Researcher: The target is a bacterial DUF177 domain-containing protein.

Target sequence: MANKITKALAARMPARLRRACQLRIFAVRVANRSCPTMASALSIRIQGLRDGHYEIFLTAPAESIADMAPEFFGEITLTGTLEKVGRRYTFVGVARCQAHLICDRTLEEYTEWVEAEIEVAYLADTDLYLLRQGEQRDRTYELQVIREDDTHIDLAEEVRQELAVHLPMKRIAPAYRDIPFEQLYPQYAAPPAVEDERWAPLRHLLNKPE

Starting minibinder: SDRDERRVERYLEYMQRMLEAARRAGDRRYYDRAERYYRRTRYLYRQGEFRQALANARFWFRRMQ

Modeller: Every structure and outcome here is predicted, and none comes from measurement.

Researcher: The first step is R58N, in the binder's third helix. What happens?

Modeller: It is predicted to be deleterious, so the starting design stays. Binder R58 forms salt bridges with target E158 and E162, whereas the asparagine variant cannot be placed reliably on the target. A short, neutral side chain is probably a poor partner for these acidic residues.

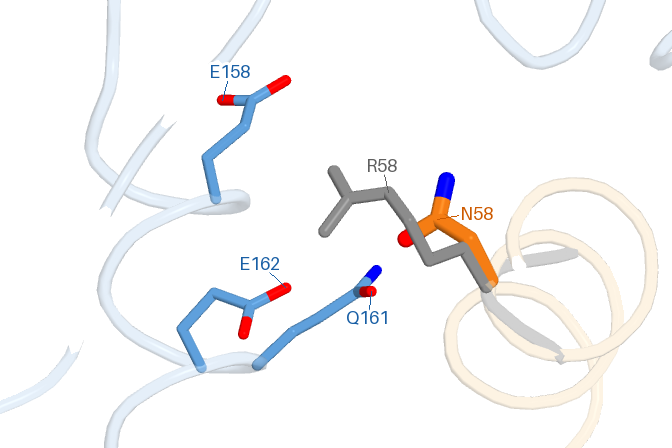
R58N laid onto the earlier pose, with the old side chain gray, the new one orange and target E158, Q161 and E162 blue. Here and below, any dashes link polar atoms that lie close in one sampled model; only those that persist from model to model count as bonds in the text.

Researcher: What about Y11R, in the first helix?

Modeller: It ranks higher and becomes the best design so far. The tyrosine hydrogen-bonds to target Q161 and E162 and rests against E162 and V165. Arginine keeps the Q161 bond, lies against Q161 and V165, and forms a salt bridge with E162, which may explain the gain. The binder also shifts, and its R58 loses the bridge to target E162.

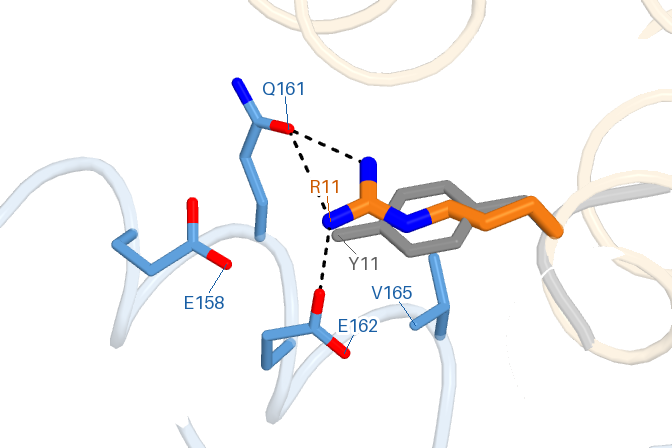
Y11R in the new pose, with target E158, Q161, E162 and V165.

Researcher: With that carried forward, how does R51Y in the third helix fare?

Modeller: It is expected to hurt and is dropped. Binder R51 pairs with the charge of target E119 and touches E142; with tyrosine, the docking becomes uncertain. Losing a positive charge between acidic neighbours is a plausible cause.

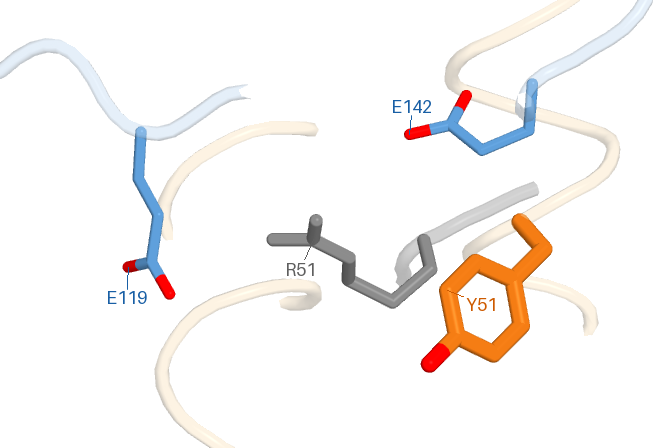
R51Y with target E119 and E142.

Researcher: And F61W, further along that helix?

Modeller: That is a poorer predicted binder, so phenylalanine stays. Binder F61 nestles against R160, Q161, A164 and V165 on a target helix. Tryptophan yields no dependable arrangement, perhaps because its larger ring system does not fit that surface.

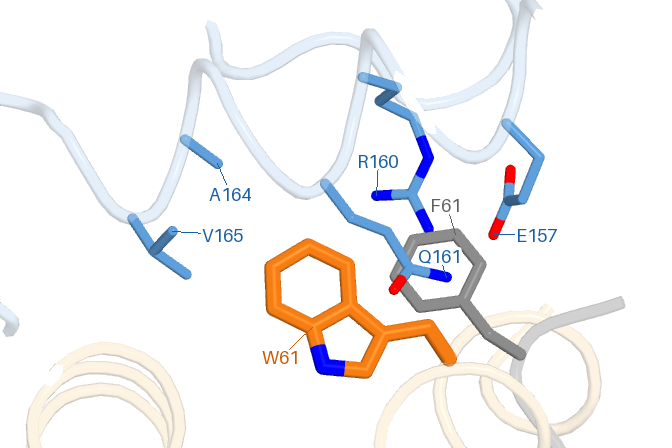
F61W with target E157, R160, Q161, A164 and V165.

Researcher: What does Q65D do at the binder's C-terminus?

Modeller: The predicted effect is negative, and the edit is set aside. Glutamine lies against target R160. Aspartate might seem a natural partner for that arginine, but the variant has no trustworthy placement, so nothing supports such a pairing.

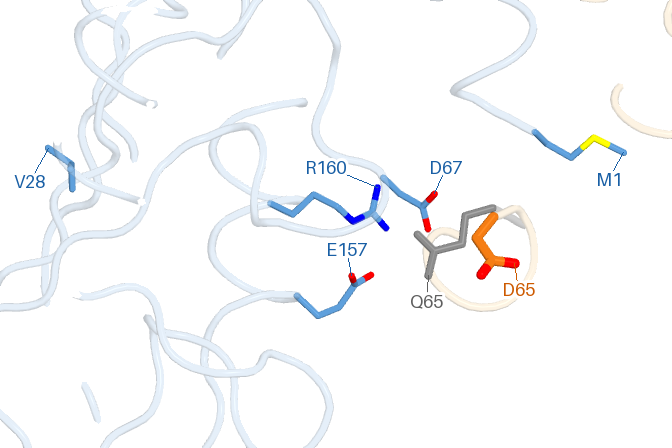
Q65D with target residues including E157 and R160.

Researcher: Back in the third helix, what comes of R58L?

Modeller: It ranks far lower and is discarded. Binder R58 has a salt bridge to target E158, and its backbone hydrogen-bonds to target Q161. With leucine, the binder's position is unresolved. Like asparagine, leucine removes a positive charge that this site seems to favor.

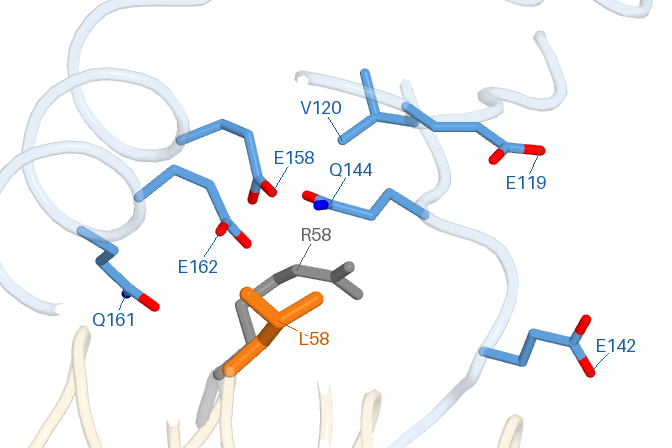
R58L laid onto the earlier pose, with target residues including E158, Q161 and E162.

Researcher: How about Y14I, in the first helix?

Modeller: It is predicted to be strongly deleterious, so tyrosine remains. Binder Y14 covers target A164 and V165, while the isoleucine variant finds no convincing fit. Hydrophobicity alone appears insufficient; a broad, flat ring may suit these small nonpolar residues.

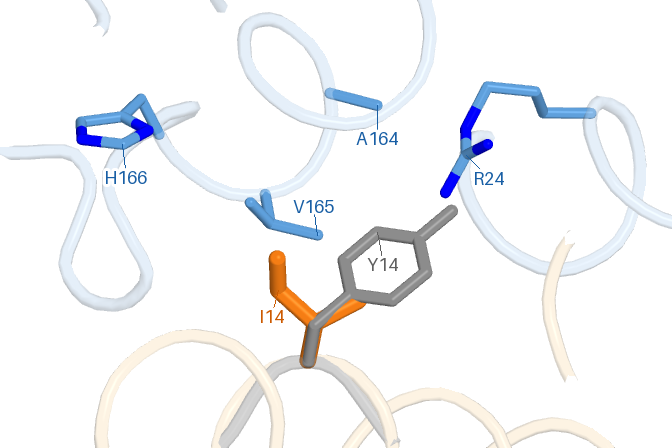
Y14I laid onto the earlier pose, with target R24, A164, V165 and H166.

Researcher: What follows from M64F, at the end of the third helix?

Modeller: It gives a far better predicted binder, now the best design so far. Neither methionine nor phenylalanine touches the target consistently, so direct contacts do not explain the gain. The pose changes, and the backbone of binder Q65 gains a hydrogen bond to target R160, suggesting an indirect effect.

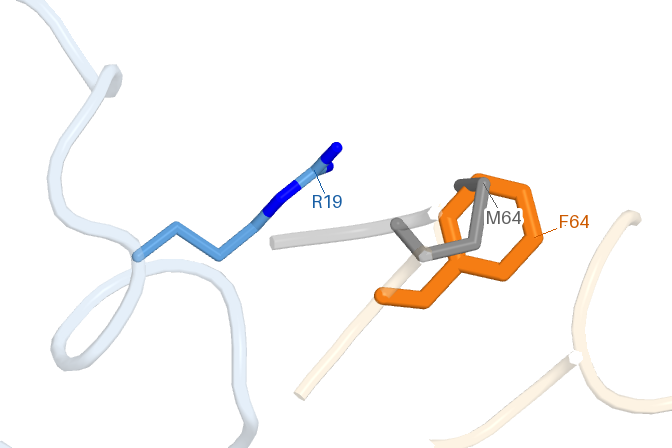
M64F with target R19.

Researcher: On top of Y11R/M64F, what does Y30F in the second helix do?

Modeller: It is expected to hurt badly and is not kept. The tyrosine has no persistent target contact, whereas phenylalanine meets target I5. As the binder moves, its R7 gains a salt bridge to target E158, but its Q65 loses the bond to target R160. New contacts need not improve a design.

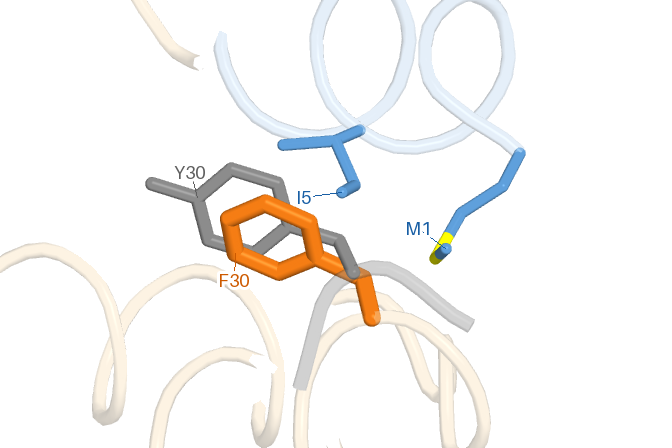
Y30F in the new pose, with target M1 and I5.

Researcher: And Q65L, at the terminus?

Modeller: The predicted effect is strongly negative, so glutamine stays. Leucine preserves the backbone hydrogen bond to target R160, but the pose shifts, bringing binder A55 against target E142 and binder D4 near target E119. Repulsion between D4 and E119 could contribute, though it does not explain why glutamine also outranks aspartate.

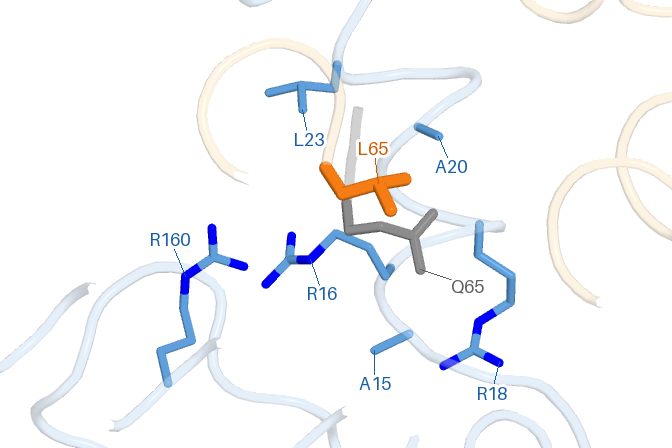
Q65L with target residues including R16, L23 and R160.

Researcher: How does A25E, in the first helix, compare?

Modeller: It ranks lower and is left out. Alanine makes no lasting contact with the target, while glutamate reaches target A15. The binder repositions, again putting its D4 near target E119, and those like charges may offset the added contact.

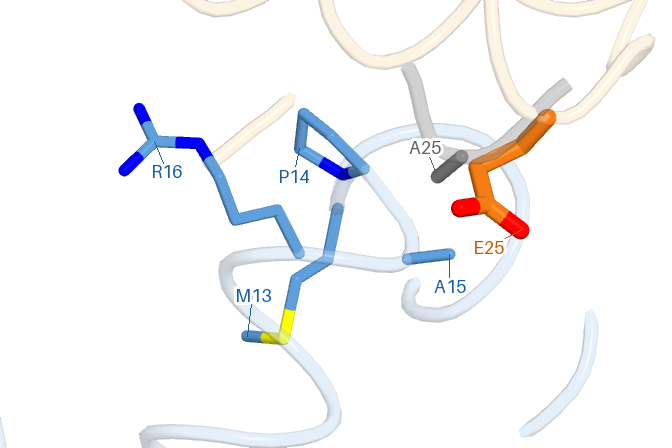
A25E with target M13, P14, A15 and R16.

Researcher: What is the prediction for Y14K?

Modeller: It is a much poorer predicted binder, and the edit is rejected. The tyrosine now rests on target V165; with lysine, no reliable complex emerges. Both a charged and a branched hydrophobic replacement fare badly, which suggests that tyrosine's shape matters.

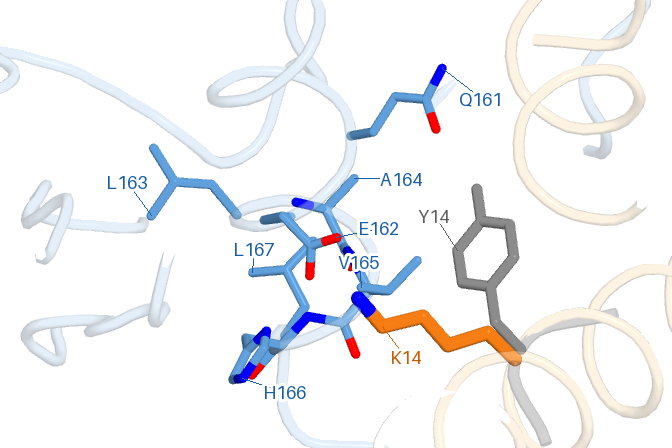
Y14K laid onto the earlier pose, with target residues Q161 through L167.

Researcher: Near the binder's N-terminus, what about R3Y?

Modeller: That ranks far lower, so arginine is retained. Binder R3 forms a salt bridge with E119 on a target strand, and the tyrosine variant's placement is doubtful. An uncharged ring presumably cannot replace that attraction.

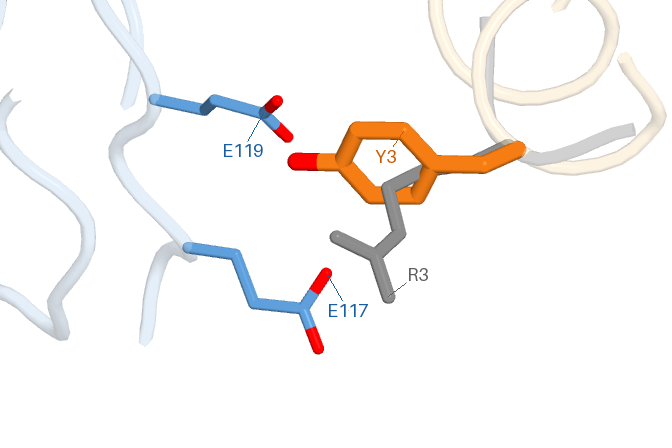
R3Y laid onto the earlier pose, with target E117 and E119.

Researcher: What happens with R58K, in the third helix?

Modeller: It is predicted to be strongly beneficial and joins Y11R/M64F in the best design so far. By this step, binder R58 has only its backbone hydrogen bond to target Q161. Lysine keeps that and restores the salt bridge to target E158, while a shift takes binder A55 off target Y141. Given the asparagine and leucine results, the site seems to want a positive charge, which the shorter lysine may position better than arginine.

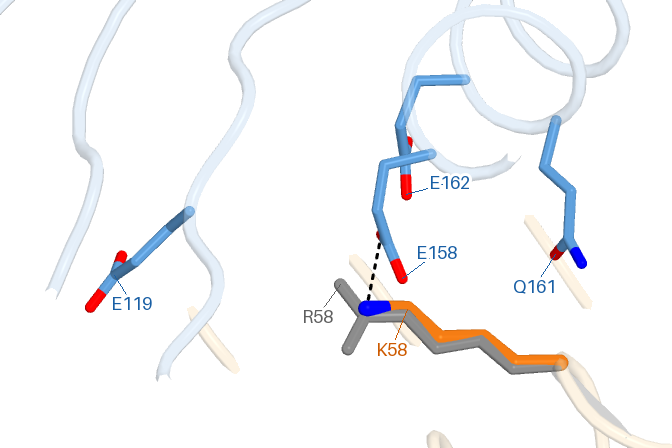
R58K in the new pose, with target E119, E158, Q161 and E162.

Researcher: From there, how does R10N in the first helix do?

Modeller: It is expected to hurt and is not adopted. Binder R10 lies along target V165 and H166 and hydrogen-bonds to H166. In the altered pose, asparagine only grazes them, probably because it lacks arginine's reach.

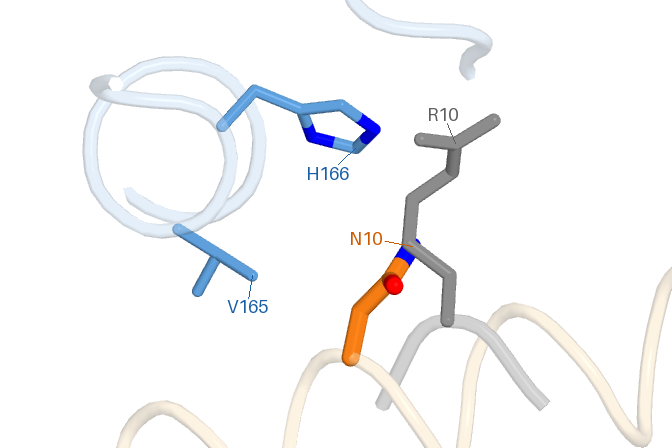
R10N with target V165 and H166.

Researcher: And Q16G, in the same helix?

Modeller: It is predicted to be neutral, leaving the best design so far unchanged. Glutamine just brushes target L205, and glycine has no regular contact. Although the pose moves, this side chain appears to add little to the interface.

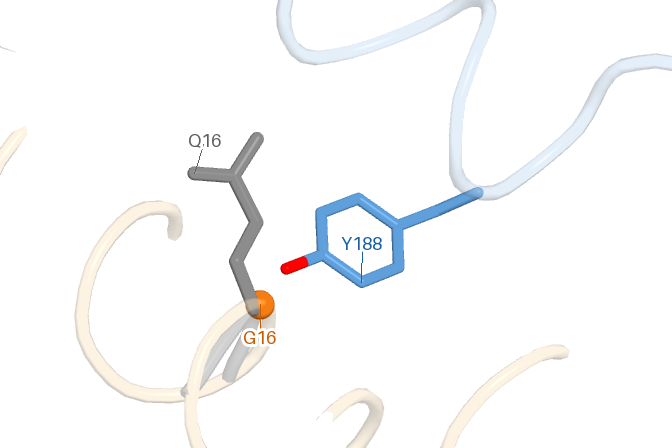
Q16G in the new pose, with target Y188.

Researcher: What does F61Y do in the third helix?

Modeller: It ranks far lower, so phenylalanine is kept. The pose shifts, yet tyrosine touches the same target residues, R160, Q161, A164 and V165, so the contacts do not account for the drop. Together with the tryptophan result, it hints that this spot tolerates little extra bulk or polarity.

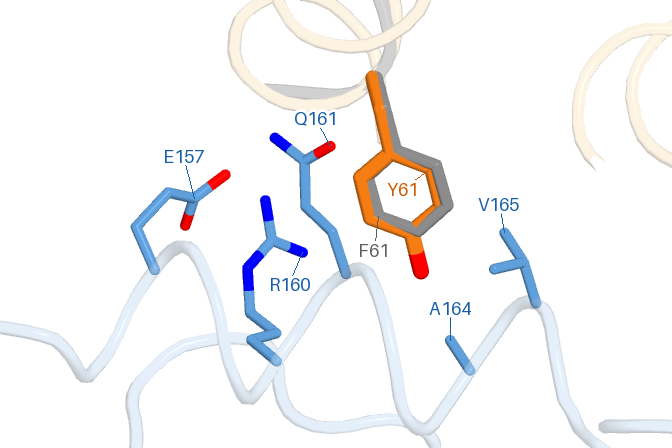
F61Y in the new pose, with target E157, R160, Q161, A164 and V165.

Researcher: Which design is best overall?

Modeller: Y11R/R58K/M64F, which ranks far higher than the start and has a confidently predicted interface.

Final sequence: SDRDERRVERRLEYMQRMLEAARRAGDRRYYDRAERYYRRTRYLYRQGEFRQALANAKFWFRRFQ

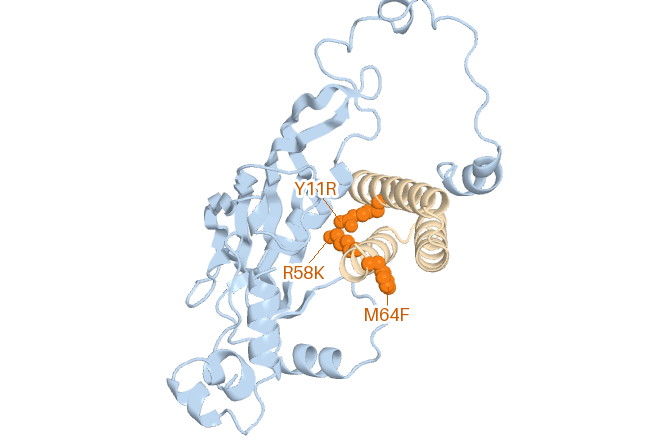
The final complex, with the target pale blue, the binder pale orange and the Y11R/R58K/M64F side chains as orange spheres.

Researcher: What does this target want from a binder?

Modeller: The predictions favor positive side chains facing its acidic residues: binder R3 at target E117 and E119, binder R11 at target E162, binder K58 at target E158, and binder R51 beside target E142. Reach seems to matter too, with lysine preferred at binder position 58 and arginine over asparagine at position 10, against target H166.

They also favor particular aromatic rings on the target helix around V165: tyrosine at binder position 14 and phenylalanine at 61. At the binder's C-terminus they prefer F64, despite its lack of steady contact, and Q65, whose backbone bonds to target R160.

They argue against removing those positive charges, replacing the ring at binder position 14 with isoleucine or lysine, or enlarging the ring at 61 even by a hydroxyl. More tentatively, they disfavor poses that bring binder D4 close to target E119.